# Nanobody variants against a nucleotidyltransferase

Target, a nucleotidyltransferase from unclassified Candidatus Dependentiae (possibly one domain of it): MMKQDLKLVFDQLDHALTRLEEAVLQPKSQSRVEVDGTIQRFEFCIELFWKVLKKKLFDEYGIEVSGPKKVMQQAYASKLINDEKIWLKMLDDRNLTSHTYDEELADEIYHNIKKYVPFLRTELQQILLKNDEK

Starting nanobody: QVQLVETGGGLVQPGGSLRLSCTASGFTISNRYLTWYRQAPGKQRELVAVIADEDDSTNYTDSVRGRFTISRDNTKNMVYLQMNSLKPEDTAVYYCNVWLVPSWGQGTQVTVSS

This is the structural model for those sequences.
Amino acid sequence: MMKQDLKLVFDQLDHALTRLEEAVLQPKSQSRVEVDGTIQRFEFCIELFWKVLKKKLFDEYGIEVSGPKKVMQQAYASKLINDEKIWLKMLDDRNLTSHTYDEELADEIYHNIKKYVPFLRTELQQILLKNDEK
Amino acid sequence: QVQLVETGGGLVQPGGSLRLSCTASGFTISNRYLTWYRQAPGKQRELVAVIADEDDSTNYTDSVRGRFTISRDNTKNMVYLQMNSLKPEDTAVYYCNVWLVPSWGQGTQVTVSS
């Protein structure tokens, strides 16, 4: 089931999630570098997740969709992910990160990311488990 | 087969201590990134502590920093979480995790009550 290039992307995604896990545990500082770094790592994780899901939808189901929201909707319908609403909320937060000059918005996204991290780890584990080749 | 088994939970009074263990089988924990998560009743699972894969640097969620210590023993293939000055809000099922393991274990219950 898994192609060589999909395996490579899974390894990159696990590493990206590891870096996000490390970031959410860093103590806050007055410079707010840890907030900005956490948001950047979250953006990268979400981008990798939707690309992995897009590829699995095409490879395993023949489903070709464009854009992250449609990918998440189809991934949920295909039972590749557990909770469509949480994923769509994460995509909304990811889209809002381009406006993080607002510190209150950045703080809200940062706190949401802390709640998303355990969910993202569970989703990656499920995708890996379902990716048995036989 | 790859397994992680969490042990060491129990009932303890506030201010007490517990040491949780996570035994890995089917792979080695040397040079691996290791974590502890916890899940209180009716709550989402939350990340508690990490130990890095290369330099064993550690980090903790704010509510446990200074009270909990993650460590590993590569010769025994075990991960530990030393929990001191326990509070009722630490009551949860605790899970360990390692990079690329595809499932959560059963966890170990910690209950802090007077």

The site is mostly helical. One target stretch presents D14, H15, T18, E21, E22 and L25, and another presents P118, R121, T122, Q125 and L128. The binder meets them with both CDR and framework residues, numbered here sequentially along the chain. All structures and binding effects below are computed predictions, not measurements.

Each variant is compared with the working design, the best so far, which is initially the starting nanobody.

## E54G

Upon E54G, the complex is predicted to form more readily. This CDR2 position makes no steady target contact as either residue. The only new feature, binder D53 close to the like-charged target E22, does not explain the gain. Shedding a negative charge or freeing the loop may help. E54G enters the working design.

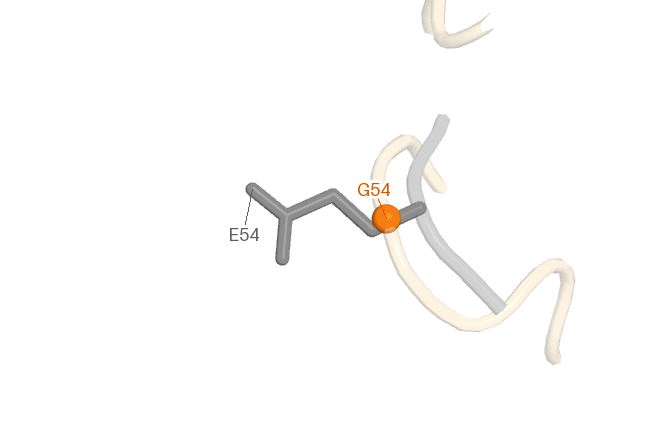
Close-up of E54G, with no target residue near enough to draw; close-ups show the old side chain in gray, the new in orange and target residues in blue. Dashes in these pictures mark polar contacts in a single prediction; the description keeps to bonds found in a majority of the models.

## Y33L

With Y33L, predicted binding deteriorates sharply. In CDR1, Y33 rests against target T18, E21 and E22 and hydrogen-bonds to E21. The leucine variant cannot be placed reliably on the target, perhaps because a branched side chain is a poor substitute for a flat ring. Y33 stays.

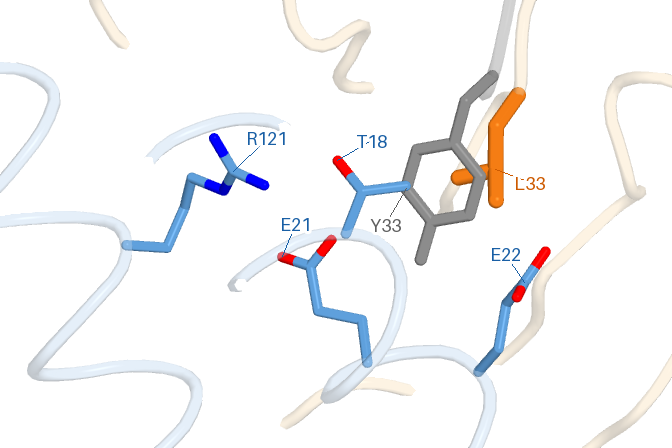
Y33L with target T18, E21, E22 and R121.

## Y33W

Carrying Y33W, the binder is expected to bind less readily. Tryptophan keeps the same packing partners and a hydrogen bond to target E21, and binder D53 no longer sits near target E22. These contacts do not account for the loss, though the larger ring may fit less comfortably. The edit is dropped.

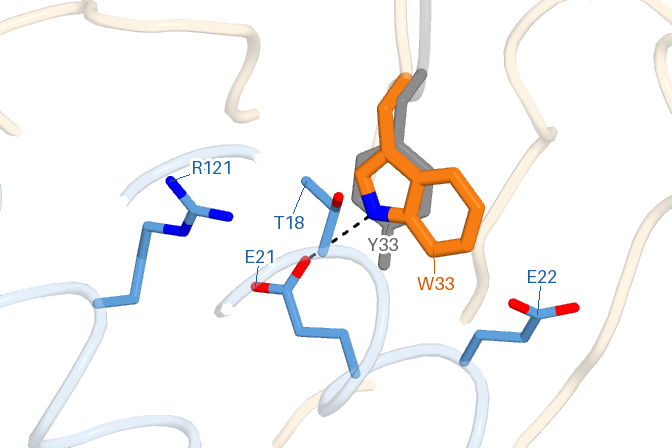
Y33W with target T18, E21, E22 and R121.

## L34A

Upon L34A, the modelled complex forms more readily. Neither side chain at this CDR1 position touches the target steadily, but hydrogen bonds seen in the starting design return: binder N97 to target Q125, and the binder L100 backbone to target D14. Binder D53 also leaves the vicinity of target E22. Position 34 usually faces the nanobody core, so a smaller residue may let the loops settle differently. The working design is now L34A/E54G.

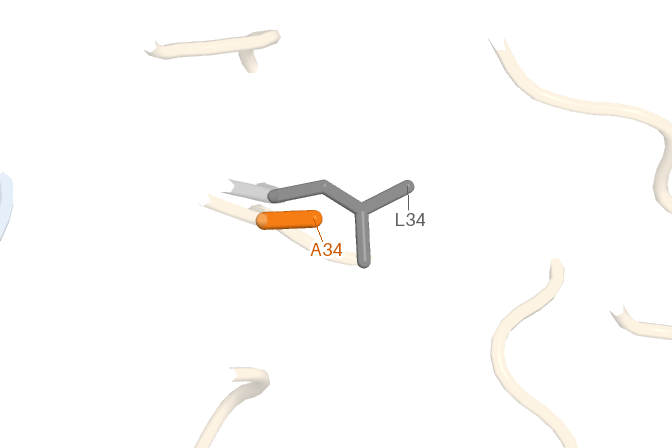
L34A, with no target residue near enough to draw.

## N59Y

With N59Y, predicted binding falls far below the working design. N59, in CDR2, lies against target L25, while the tyrosine variant has no dependable bound arrangement. There may be too little room for a ring. N59 stays.

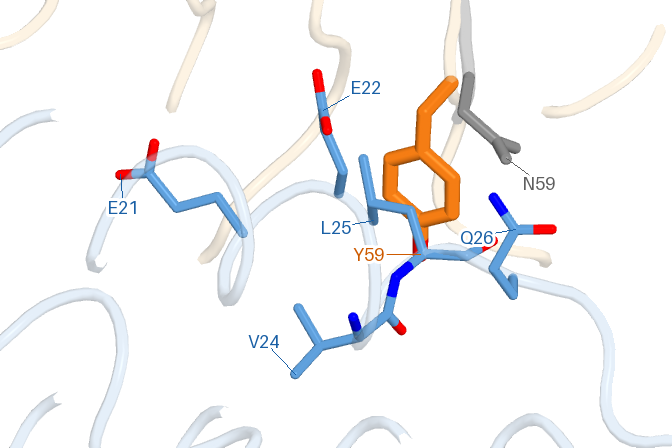
N59Y laid onto the earlier design's pose, with target E21, E22, V24, L25 and Q26.

## N59S

Carrying N59S, the binder is expected to bind about as before. Serine still touches target L25, suggesting that the asparagine amide is dispensable. With no clear gain, the edit is not kept.

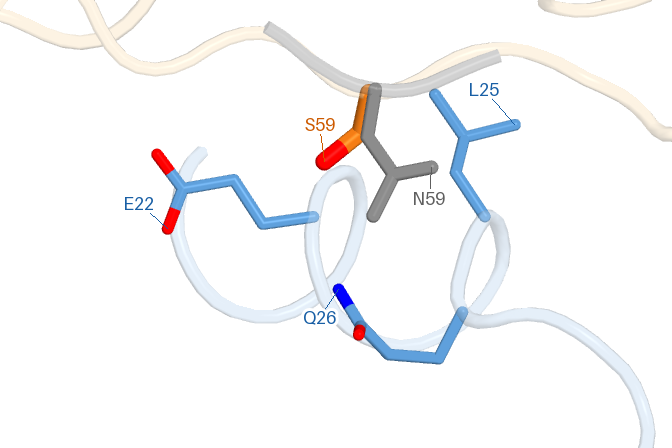
N59S with target E22, L25 and Q26.

## N97D

Upon N97D, the complex is predicted to form far less readily. N97, in CDR3, packs against target R121 and hydrogen-bonds to Q125; with aspartate, no convincing placement emerges. An acid might seem suited to a neighboring arginine, but it cannot donate a hydrogen bond as the amide can, and its charge may be costly to bury. N97 stays.

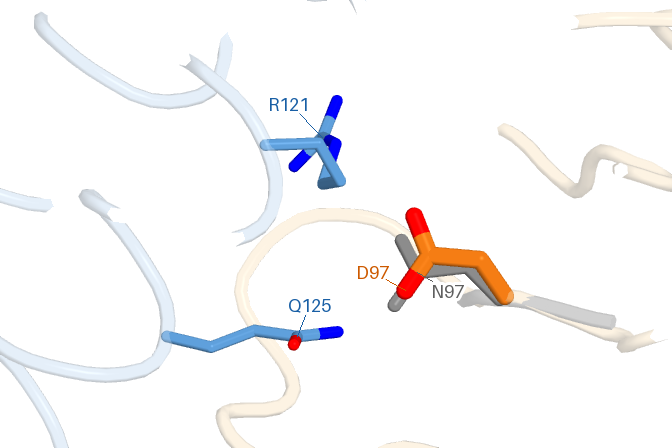
N97D laid onto the earlier design's pose, with target R121 and Q125.

## D53A

With D53A, computed binding deteriorates. Neither residue at this CDR2 position contacts the target steadily, yet target D14 loses its packing with binder W99 and its hydrogen bond to the binder L100 backbone. D53 may support the binding geometry indirectly, and removing an acid from CDR2 is evidently not always helpful. The edit is dropped.

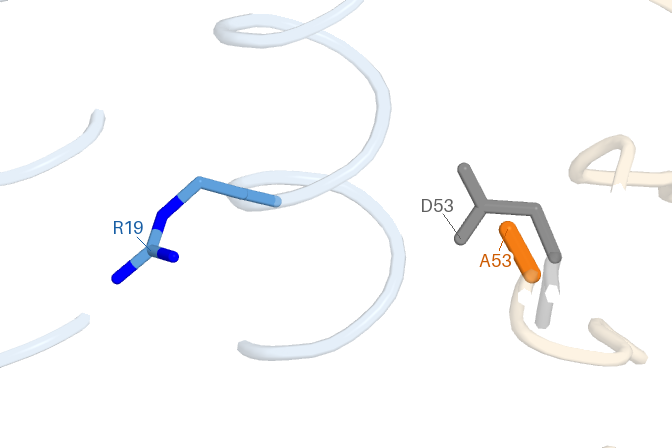
D53A with target R19.

## N59A

Carrying N59A, the binder is predicted to bind much as the working design does. Alanine maintains the contact with target L25. Alongside serine and tyrosine, this suggests that modest size matters more here than polarity. N59 is retained.

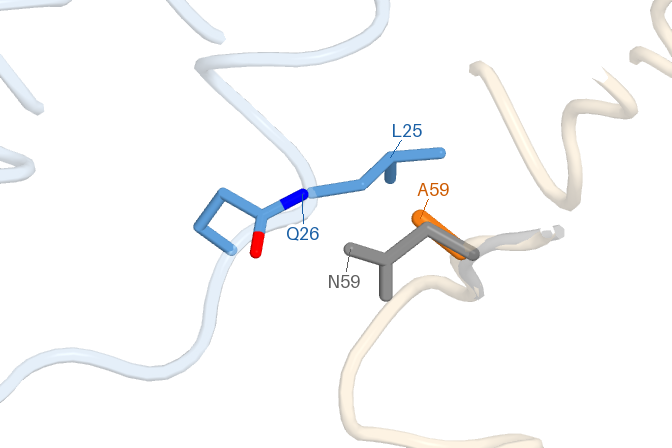
N59A with target L25 and Q26.

## A52F

Upon A52F, the modelled complex forms much less readily. A52, in CDR2, only grazes target E22. Phenylalanine packs against that glutamate, but binder Y33 loses its own contact with it. The new ring appears to crowd a useful neighbor while setting a nonpolar surface beside a charge. A52 stays.

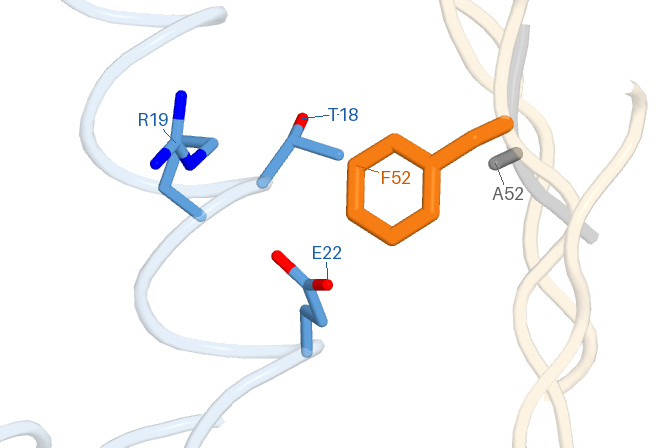
A52F with target T18, R19 and E22.

## L100D

With L100D, predicted binding declines. L100, in CDR3, nestles against target F10, D14 and L128. Aspartate preserves the backbone hydrogen bond to D14 and forms a salt bridge with target K7, but gives up the packing and approaches the like-charged target D11. The salt bridge apparently cannot repay those costs. L100 stays.

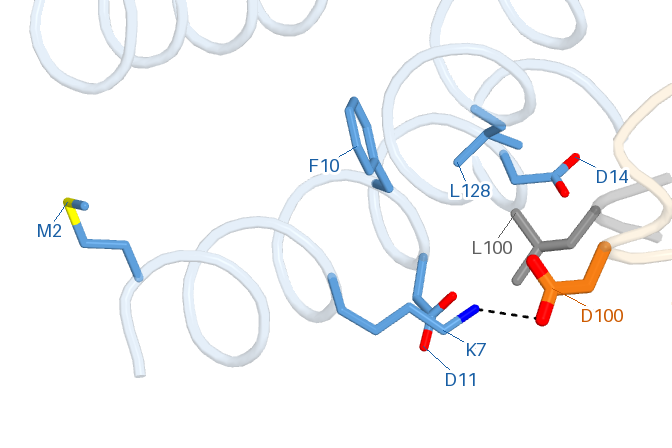
L100D with target M2, K7, F10, D11, D14 and L128.

## P102D

Carrying P102D, the binder is expected to bind less readily. Like proline, aspartate at this CDR3 position lies against target L128 and L129, but it also brings a negative charge close to target D132. Repulsion is a plausible cause. The edit is dropped.

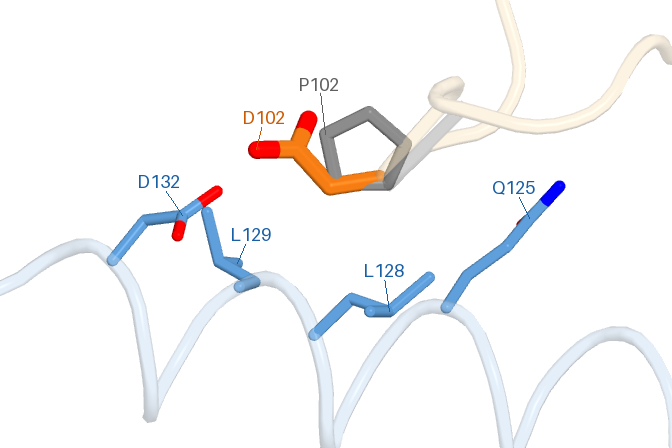
P102D with target Q125, L128, L129 and D132.

## P102S

Upon P102S, the complex is predicted to form about as readily. Serine keeps the contacts with target L128 and L129. The proline ring therefore seems unnecessary, which points to charge as the trouble with aspartate. The working design keeps P102.

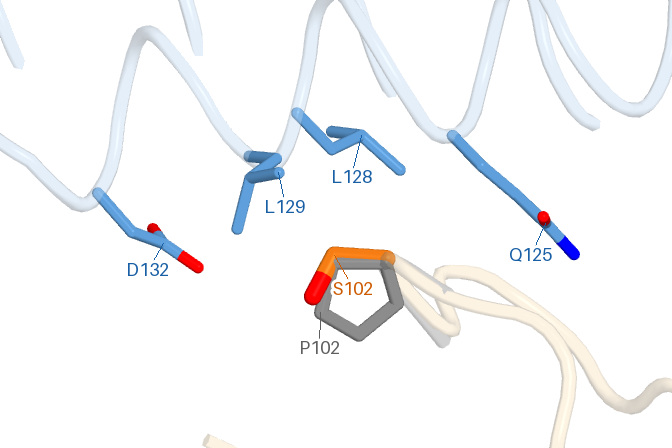
P102S with target Q125, L128, L129 and D132.

## Y33F

With Y33F, computed binding holds roughly steady. In the working design, Y33 hydrogen-bonds to target E21 and the T18 backbone. Phenylalanine loses those bonds but still covers T18, E21 and E22, so the ring appears to matter more than the hydroxyl. Y33 is retained.

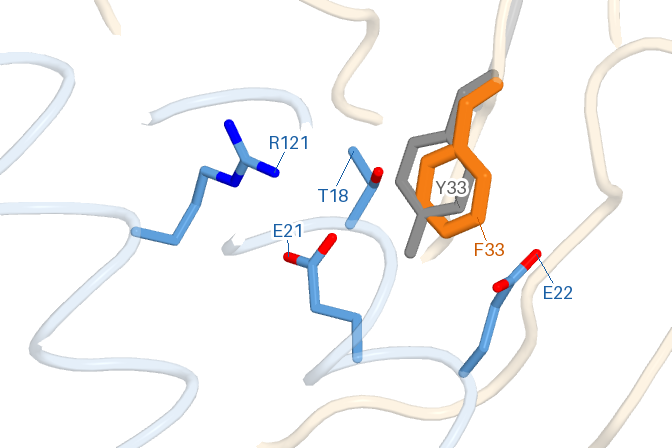
Y33F with target T18, E21, E22 and R121.

## W99R

Carrying W99R, the binder is expected to bind more readily. W99, in CDR3, lies against target D11 and D14 without offsetting their charge. Arginine forms salt bridges with both, hydrogen-bonds to the D11 backbone and packs along D14, H15 and T18. A long, positive side chain seems well matched to this acidic stretch of helix. The working design becomes L34A/E54G/W99R.

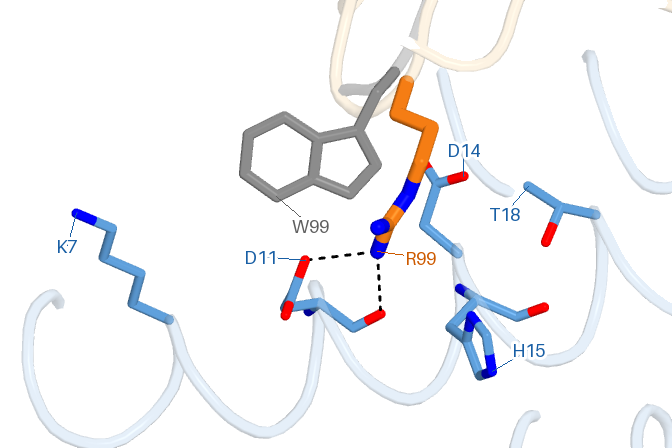
W99R with target K7, D11, D14, H15 and T18.

## Y33N

Upon Y33N, the modelled complex forms less readily. Asparagine hydrogen-bonds to target D14 and T18 and still packs against T18, but loses tyrosine's contacts with E21 and E22. Binder R99 gives up its salt bridge to D14 and its packing on T18.

Binder V50 now touches target E21, and binder N59 hydrogen-bonds to target Q26, but these additions apparently fall short of replacing what is lost. Y33 stays.

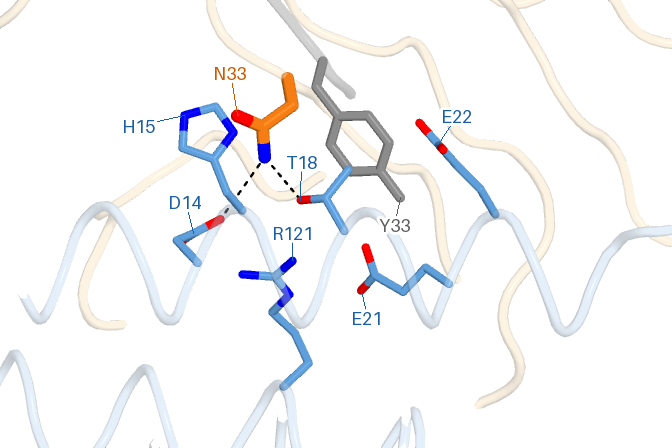
Y33N with target D14, H15, T18, E21, E22 and R121.

## A34M

With A34M, predicted binding drops steeply. A34 has no steady target contact, yet the methionine variant cannot be positioned with confidence. Since alanine also outperforms leucine, bulk here may disturb how the binder presents its loops. A34 stays.

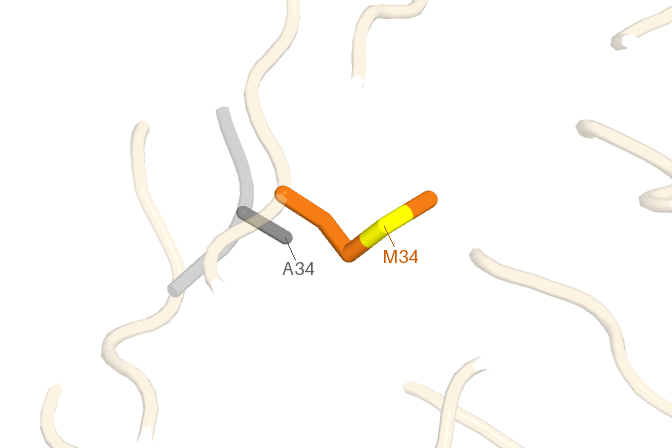
A34M, with no target residue near enough to draw.

## L100Q

Carrying L100Q, the binder is expected to bind far less readily. Glutamine keeps the backbone bond to target D14 and adds a hydrogen bond to D11, but loses leucine's packing on F10, D14 and L128. Binder P102 also parts from target L129, while binder R45 gains contact with target P118. Both polar replacements at position 100 fare worse, suggesting that nonpolar packing is what counts. L100 stays.

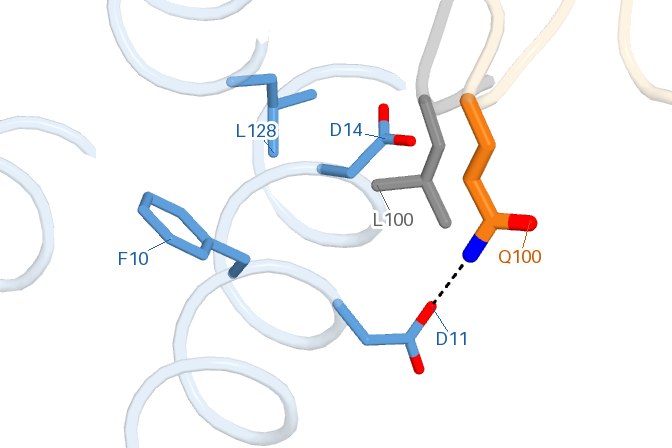
L100Q with target F10, D11, D14 and L128.

## The final design

The best design overall is L34A/E54G/W99R. It is predicted to bind far better than the starting nanobody, with a confidently modelled interface.

Final sequence: QVQLVETGGGLVQPGGSLRLSCTASGFTISNRYATWYRQAPGKQRELVAVIADGDDSTNYTDSVRGRFTISRDNTKNMVYLQMNSLKPEDTAVYYCNVRLVPSWGQGTQVTVSS

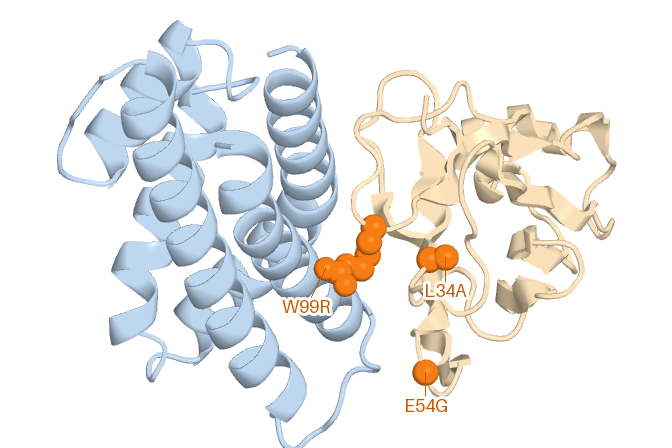
The whole final complex, with the target pale blue, the binder pale orange and side chains that differ from the start as orange spheres.

## What this target wants

In CDR3, the predictions favor arginine at binder position 99 against target D11 and D14, leucine at 100 against F10 and L128, and a neutral amide at 97 beside R121 and Q125. In CDR1, they favor tyrosine or phenylalanine at 33, lying across target T18, E21 and E22.

The binder's Y37, L47, V50, R65 and W104 complete the modelled interface. Y37 hydrogen-bonds to target E21, L47 and V50 pack against L25, R65 bonds to the L25 backbone, and W104 bonds to T122 and Q125. None is varied, so their preferences remain untested.

Binder position 59 accepts asparagine, serine or alanine, and 102 accepts proline or serine. Away from direct contact, the predictions favor alanine at 34, glycine at 54 and keeping D53. They disfavor bulk at 34, 52 and 59, aspartate at 97, 100 and 102, and trading the packing of positions 33 or 100 for new polar contacts.